# Fitting an antibody to the helices of a MerR family regulator

A protein surface that mixes oily and charged side chains asks two things of a binder: close packing against the first kind and suitable partners for the second. This site, on a MerR family transcriptional regulator from Helicobacter rodentium, posed that problem, with leucines and a tryptophan exposed on helices that also carried lysine, arginine and acidic residues.

Target sequence, possibly a single domain: MTYTILEAEHKSGIPSRKIRFWLDKGLFPNIYKDKNGVRLFNQKDIDWLCWINLYRELGMSIKELKYYKDLCEKGDDTLRERLKIIQAQKKKNLAQLAKAQENIAM

Starting antibody Fv: VH: EVQLLESGGGLVQPGGSLRLSCAASGFPFDLYLMNWVRQAPGKGLEWVSSIDVDGSSTYYADSLKGRFTISRDNSKNTLYLQMNSLRAEDTAVYYCARLANFALDIWGQGTLVTVSS VL: QSVLTQPPSASGTPGQRVTISCTGTSSLTSSTGMVSWYQQLPGTAPKLLIYGNFMRPSGVPNRFSGSKSGTSASLAISGLRSEDFADYYCGTYNLLNDRTVFGGGTRLEIK

Structure prediction before any mutation:
């Protein structure tokens, strides 16, 4: 089963403009193109699209996302490094929350 | 072979205390957040508590009002729930569960806690 | 207010498709509000069916599918079988405070 960008938007709820941006940034280097050059997403591409959306909302950069995906593809030997990446992002987000709370209390 | 095994449930009087244990095997326990979830007879799932990988952060459902304490011993691959000032509404099956990919992917079989006079 | 609302029951006949809804306000409208679905067969512990809104763990048949749109998420079960008689729960996880919220559960009956 494959999906056009518009069908991927319908399935994921992610705006096609965002999907095109991430395609242009190279987050799908192996995306299938048909004979007319139309990009087609398989189910793994849809899964990756939604992980990109989540981690971008958490503040991870495109470069960090590429690195994180590379670690995932190497299997369980990278679990501790992947944990460090997520913990670092969580610390950044918690620090931003704490600063906002402090400013409101002042 | 990933497994979680709860123990320590039983019958206890109101106002009493009980300590639940959850033995983990088949995965690197110190890399995963752990949770307690309970289910009263005939009712739905209710999240109870979570603990970070090193025990540095703990969170509790507001309904517990400080009566329960989650802890872990990573050298023994064991999760704990200390329950104090028990009430009849705490009667439930208590599950331990592992967090992965923002979901509870592995659950134990549960241990029954009954709070009754 | 992180409340997840599910219908208390659903039903279908073997071979049909059924959907179970999960609606919320704050946790489902956030892009970080990742929805999970759990199956609880009678007398057993819950089992993860769906994580990340639509992703299936290894061993979960593709006839189980999840989706999320706006304030609503859905679990769809196609090709219903008698062994699908169970309670189904949605859940969300908040990364910042490590809290999980469950829906009230939906009992699926197979006629």
């Amino acid at each position: 089963m494959t999906y056009t960008i518009l069908e991927a938007e319908h399935k994921s709820g992610i705006p096609s403009r965002k999907i095109r941006f991430w395609l242009d940034k190279g987050l799908f280097p192996n995306i299938y193109k048909d004979k007319n050059g139309v990009r087609l997403f398989n189910q793994k591409d849809i899964d990756w699209l939604c992980w990109i959306n989540l981690y971008r909302e958490l503040g991870m950069s495109i470069k960090e996302l590429k690195y994180y995906k590379d670690l995932c593809e190497k299997g369980d030997d990278t679990l501790r490094e992947r944990l460090k990446i997520i913990q670092a992002q969580k610390k950044k987000n918690l620090a931003q929350l704490a600063k906002a709370q402090e400013n409101i209390a002042m | 072979e990933v497994q979680l095994l709860e123990s320590g449930g039983g019958l206890v009087q109101p106002g009493g205390s009980l300590r639940l244990s959850c033995a983990a095997s088949g995965f690197p326990f110190d890399l995963y957040l752990m949770n307690w979830v309970r289910q009263a007879p005939g009712k739905g799932l209710e999240w109870v508590s979570s603990i970070d990988v090193d025990g540095s952060s703990t969170y509790y459902a507001d309904s517990l009002k400080g009566r329960f304490t989650i802890s872990r011993d990573n050298s023994k691959n064991t999760l704990y729930l200390q329950m104090n000032s028990l009430r009849a509404e705490d009667t439930a099956v208590y599950y331990c569960a592992r967090l992965a990919n923002f979901a509870l992917d592995i659950w134990g079989q549960g241990t029954l806690v009954t709070v009754s006079s | 207010q992180s409340v997840l609302t599910q219908p208390p029951s659903a039903s279908g006949t073997p071979g049909q498709r059924v959907t179970i809804s999960c609606t919320g306000t704050s946790s489902l409208t956030s892009s970080t509000g990742m929805v999970s679905w759990y199956q609880q067969l009678p007398g057993t512990a819950p089992k993860l069916l769906i994580y990340g809104n639509f992703m299936r763990p290894s061993g979960v048949p593709n006839r189980f599918s999840g989706s999320k749109s706006g304030t609503s998420a859905s679990l769809a079960i196609s090709g219903l079988r008698s062994e699908d008689f169970a309670d189904y729960y949605c859940g969300t996880y908040n990364l910042l405070n490590d809290r999980t919220v469950f829906g009230g559960g939906t009992r699926l009956e197979i006629k």

Every structure here was predicted, and every statement about binding was inferred from those structures, not measured. Numbering runs sequentially along each chain and follows no antibody scheme. Antibody residues carry VH or VL, and all others belong to the target. A script chose the replacements, and each variant was built on and compared with the working design, the best one up to that point.

## CDR-L3 beside Lys90 and Leu58

The first variant, VL Asp98Glu, lengthened a CDR-L3 side chain that formed a salt bridge with Lys90. Its predicted target affinity was lower than that of the working design. The glutamate kept the bridge, but VH Phe102 lost its packing on Trp51. Accommodating the extra methylene may have disturbed the fit elsewhere, so retaining the charge was not enough.

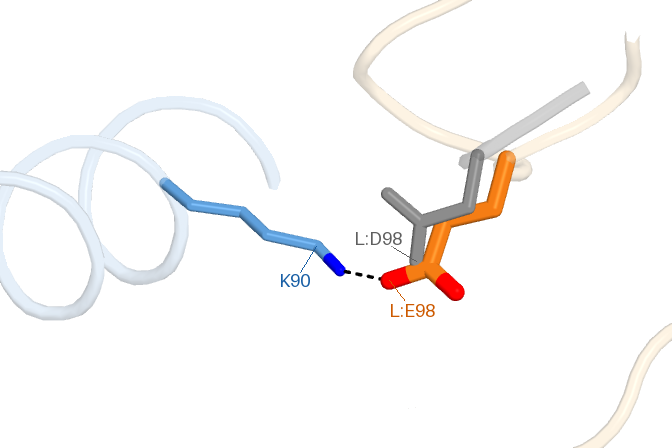
VL Asp98Glu beside Lys90, with the old side chain in gray, the new one in orange and target residues in blue. These views use one predicted model apiece and draw its polar contacts as dashes; the text counts only contacts that most of the models share.

VL Leu95Glu put an acid in the same loop, where leucine had rested against Leu58. Per the model, binding moved downward. The glutamate still reached Leu58, while VL Ser31 lost contact with Glu57. A carboxylate is costly to strip of water, and a leucine neighbour probably offered little in return.

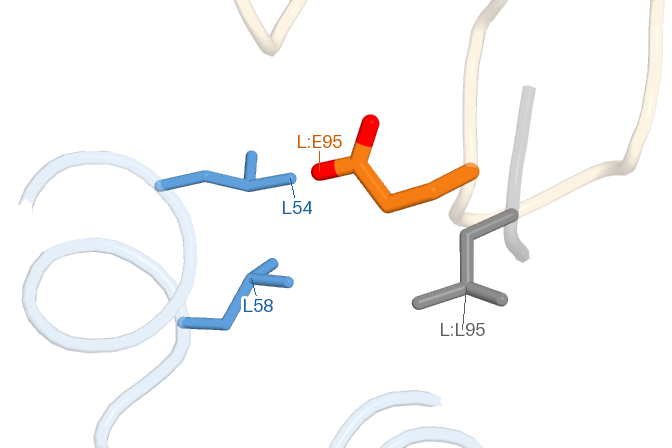
VL Leu95Glu with Leu54 and Leu58.

## The CDR-H1, CDR-L1 and CDR-L3 contacts

VH Pro28Tyr and VH Leu31Ser came together in CDR-H1, where the proline had grazed Leu79 and the leucine had packed against Leu79 and Arg80. In terms of predicted binding, the pair was a long step backward. The model could not place the antibody reliably. Losing either the leucine's nonpolar surface or the proline's rigidity could have been responsible, as could the tyrosine's bulk.

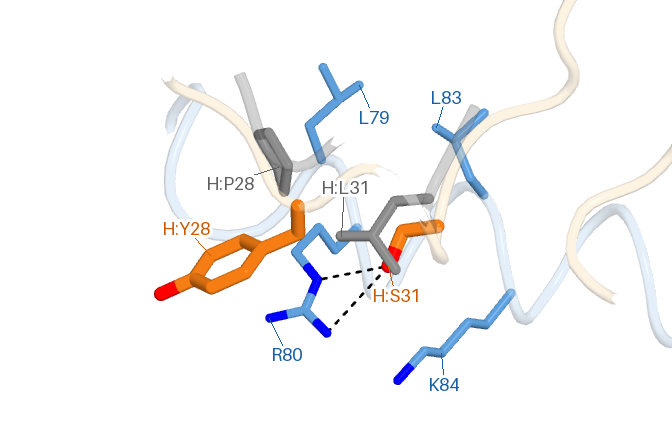
VH Pro28Tyr and VH Leu31Ser with Leu79, Arg80, Leu83 and Lys84.

VL Asp98Leu exchanged the acidic partner of Lys90 for a hydrocarbon of similar shape. This variant had a far lower computed affinity than the working design, and no trustworthy complex emerged. Leucine cannot form a salt bridge, which suggested that the charge mattered here.

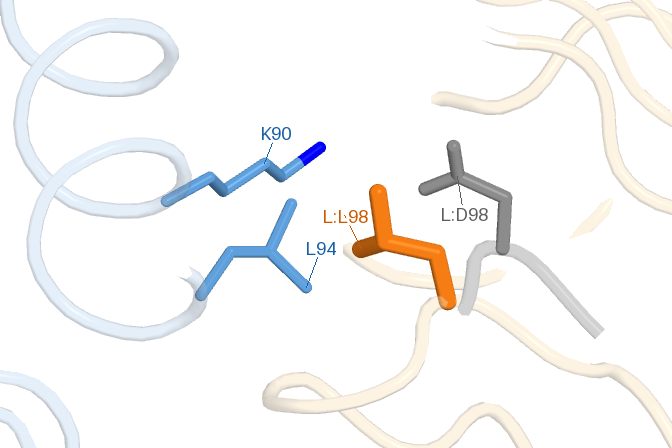
VL Asp98Leu with Lys90 and Leu94.

The next variant combined VH Leu31Asp, at the contact with Leu79 and Arg80, with VL Met34Phe, in CDR-L1 where methionine had touched Trp51 and Leu54. Modelled binding moved sharply downward, and the docking became uncertain. A charge beside Leu79 or a rigid ring beside Trp51 might each have fitted badly, but their effects could not be separated.

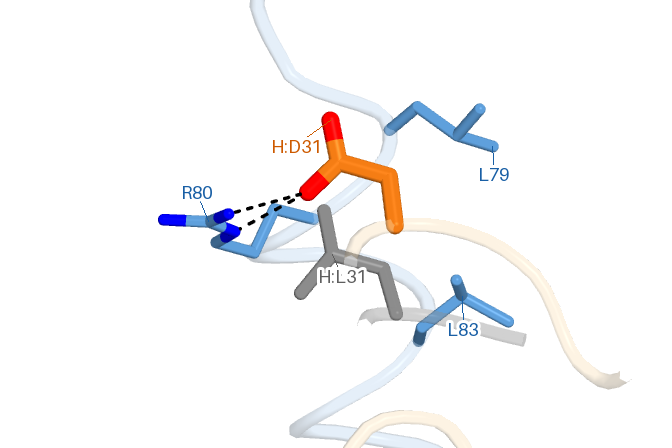
VH Leu31Asp with Leu79, Arg80 and Leu83.

VL Leu95His brought a polar ring to the position facing Leu58. In terms of predicted binding, it was an improvement, and it became the working design. Histidine kept the Leu58 contact and also packed against Lys90, to which its backbone formed a hydrogen bond. A largely uncharged ring plausibly suited this boundary between oily and polar surface better than leucine or glutamate had.

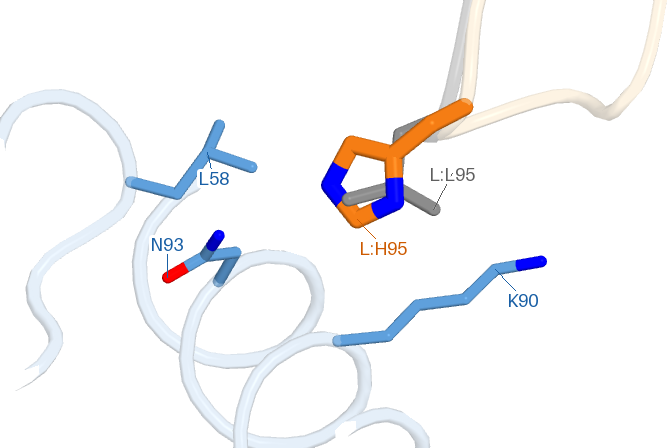
VL Leu95His with Leu58, Lys90 and Asn93.

VH Leu31Val shortened the side chain lying against Leu79 and Arg80. The variant's predicted affinity was far lower than the working design's. Valine touched only Arg80, and Trp51 lost its contacts with VH Asn101, VL Met34 and VL Tyr51. In this design, the shorter reach seemed to unsettle packing well beyond CDR-H1.

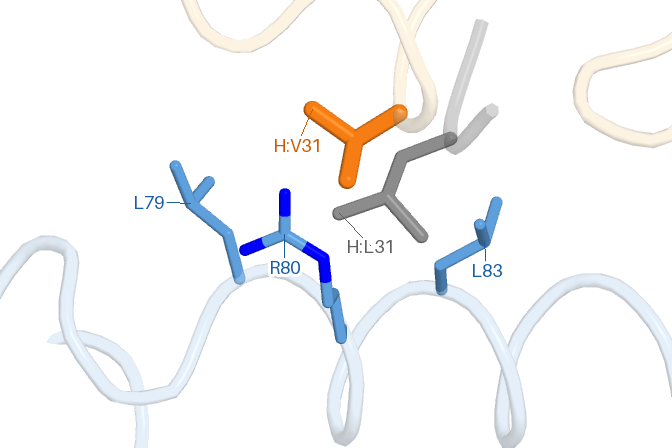
VH Leu31Val with Leu79, Arg80 and Leu83.

VH Asp30Trp placed a large aromatic where aspartate had formed a salt bridge with Arg80. Per the model, binding moved downward. Tryptophan packed against Leu79, Arg80 and Leu83, but the antibody shifted. VH Leu31 left Arg80, and VH Asn101 and VL Met34 left Trp51. The added local surface apparently did not repay the lost ion pair and disturbed packing.

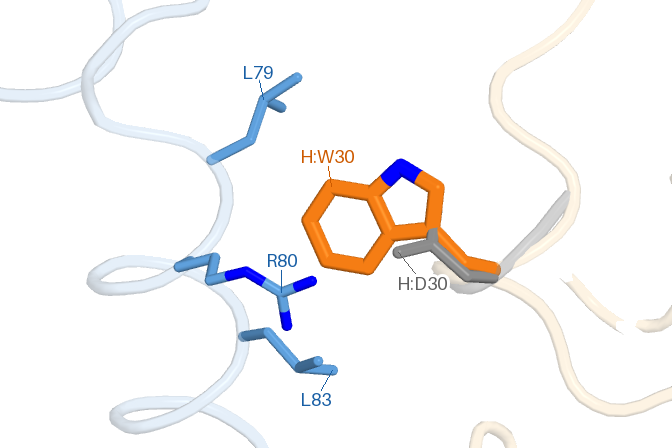
VH Asp30Trp with Leu79, Arg80 and Leu83, the old binder laid onto the new pose.

## The light chain around Cys50 and Trp51

VL Met55Ile altered a CDR-L2 residue that by then lay against Asp47, Cys50 and Trp51. For predicted binding this was a gain, and it was carried forward. Isoleucine held the same contacts, and the neighbouring VL Phe54 now reached Ser12. A branched side chain has fewer conformations to give up than methionine and may have seated the loop more firmly.

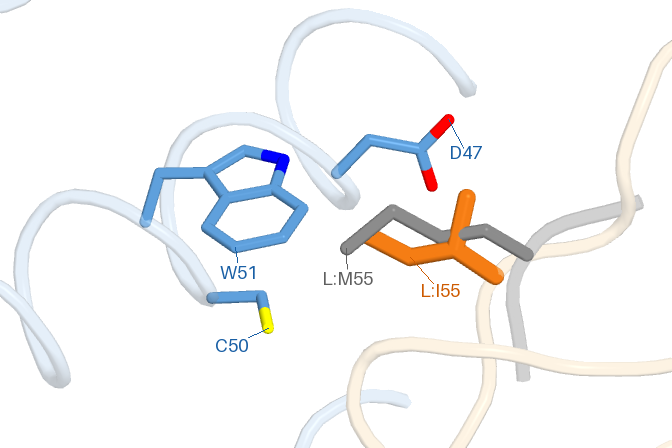
VL Met55Ile with Asp47, Cys50 and Trp51.

VL Met34Leu changed another methionine, which in the working design touched Cys50 and Leu54. This variant had a higher computed affinity and became the working design. Leucine kept both neighbours and added Trp51, although a hydrogen bond between VL His95 and Asn93 disappeared. Its compact, branched shape probably filled this nonpolar patch well enough to outweigh that loss.

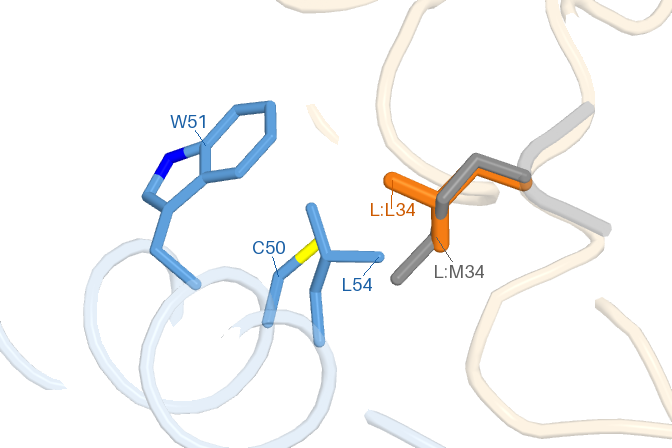
VL Met34Leu with Cys50, Trp51 and Leu54.

VL Phe54Tyr and VL His95Tyr arrived together. The phenylalanine had packed on Ser12, Ile46 and Cys50, while the histidine had touched Leu58 and Lys90, with its backbone hydrogen-bonded to the latter. Per the model, binding moved upward, and both replacements were kept.

VL Tyr54 preserved the packing and added hydrogen bonds to the backbone of Ile46 and Cys50. VL Tyr95 retained the histidine's contacts, packed on Asn93, and made new hydrogen bonds to Asn93 and the Lys90 backbone. VL Thr32 lost touch with Glu57. Tyrosine's combination of ring and hydroxyl appeared to suit both places, though neither replacement could be credited alone.

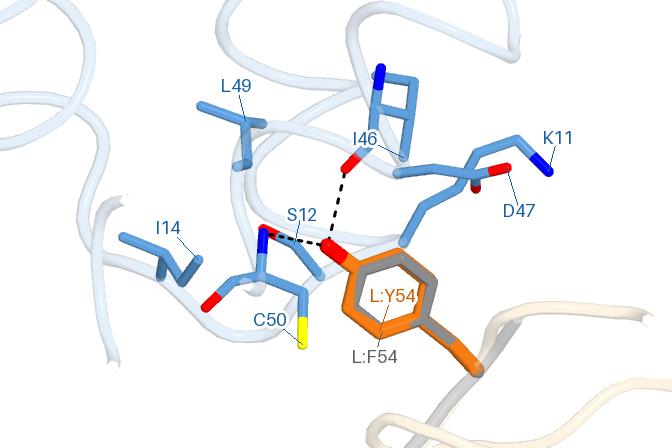
VL Phe54Tyr with Lys11, Ser12, Ile14, Ile46, Asp47, Leu49 and Cys50.

VH Pro28Val, at a residue that only brushed Leu79, was paired with VL Ile55Trp, at the contact with Asp47, Cys50 and Trp51. In terms of predicted binding, this was a large step backward. Valine merely grazed Arg80, and tryptophan kept Cys50 and Trp51 but not Asp47. VH Phe102 gained Tyr55, yet VL Leu34 lost Cys50 and Trp51, and VH Leu31 lost Leu83. The bulky indole may have crowded out its neighbours, although removing the proline could also have contributed.

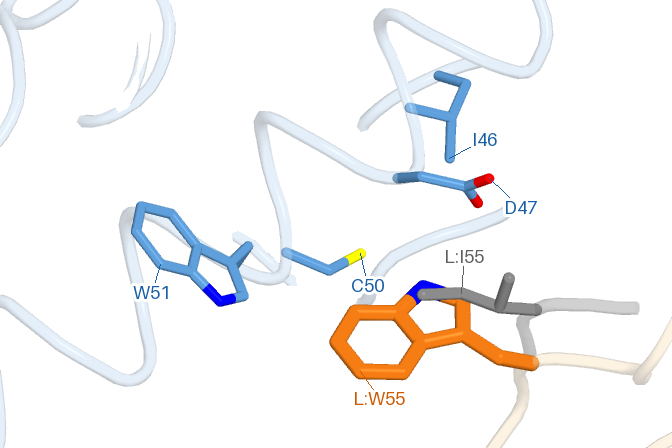
VL Ile55Trp with Ile46, Asp47, Cys50 and Trp51.

VL Tyr54His shrank the ring that packed on Ser12, Ile46 and Cys50 and hydrogen-bonded to the target backbone. The variant's modelled affinity was lower than the working design's. Histidine still touched Ser12 and Ile46 but lost Cys50 and the hydrogen bonds. It was probably too short to put a polar atom where the hydroxyl had been.

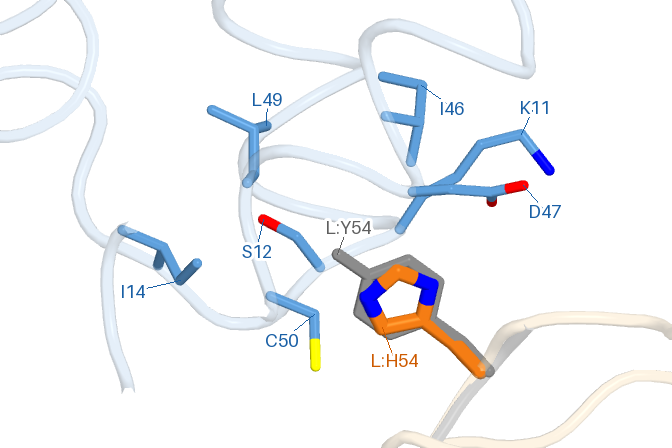
VL Tyr54His with Lys11, Ser12, Ile14, Ile46, Asp47, Leu49 and Cys50.

## Lys90 and the Leu79 patch

VL Asp98Lys reversed the charge of the residue paired with Lys90. Per the model, binding moved far downward, and no arrangement of the complex could be trusted. Like charges facing each other were the likely cause. Of the replacements tried here, only the acidic glutamate had preserved a credible complex.

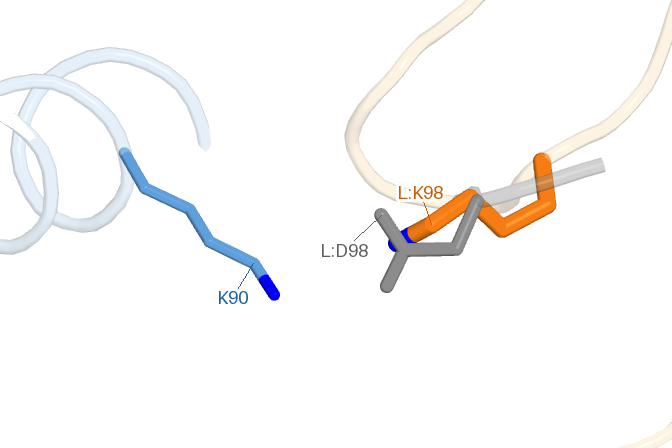
VL Asp98Lys with Lys90.

VH Leu31Val was tried again, now in a design where the leucine touched Leu79, Arg80 and Leu83. In terms of predicted binding, it was neither a gain nor a loss, and leucine stayed. This time valine held all of those contacts. The revised light chain may have steadied the antibody enough to tolerate a shorter side chain, a reminder that a replacement's effect can depend on its background.

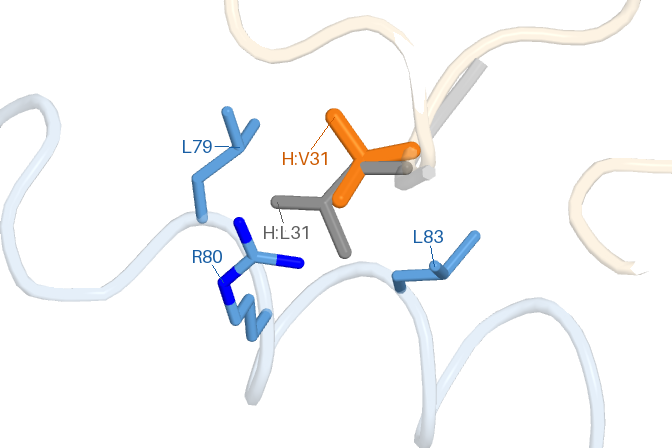
VH Leu31Val in the revised design, with Leu79, Arg80 and Leu83.

## The assembled interface

The best design overall carried VL Met34Leu, VL Phe54Tyr, VL Met55Ile and VL Leu95Tyr, with VH unchanged. It was predicted to bind far better than the starting antibody, and its interface was modelled with confidence.

Final sequence: VH: EVQLLESGGGLVQPGGSLRLSCAASGFPFDLYLMNWVRQAPGKGLEWVSSIDVDGSSTYYADSLKGRFTISRDNSKNTLYLQMNSLRAEDTAVYYCARLANFALDIWGQGTLVTVSS VL: QSVLTQPPSASGTPGQRVTISCTGTSSLTSSTGLVSWYQQLPGTAPKLLIYGNYIRPSGVPNRFSGSKSGTSASLAISGLRSEDFADYYCGTYNYLNDRTVFGGGTRLEIK

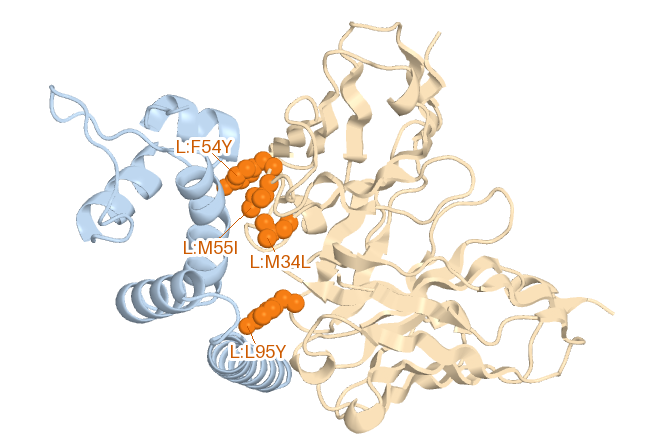
The whole final complex, with the target pale blue, the binder pale orange and side chains that differ from the start as orange spheres.

## What this target wants

The predictions favored a snug nonpolar core around Cys50, Trp51 and Leu54, made by the branched VL Leu34 and VL Ile55 with support from VL Tyr51, VH Asn101 and VH Phe102. Beside it they favored rings that both packed and hydrogen-bonded: VL Tyr54 at Ile46 and Cys50, and VL Tyr95 among Leu58, Lys90 and Asn93. They also favored aspartates at VH 30 and VL 98, opposite Arg80 and Lys90, and an aliphatic residue at VH 31, where leucine was more dependable than valine.

The predictions argued against removing either salt bridge, lengthening the acid at VL 98, putting an acid at VL 95 or shortening the ring at VL 54. Bulky aromatics at VL 34 and VL 55, polar residues at VH 31 and the loss of VH Pro28 also deserved caution, although each appeared only in paired replacements. Several setbacks in predicted binding coincided with lost packing on Trp51, making that contact worth checking even after a distant change.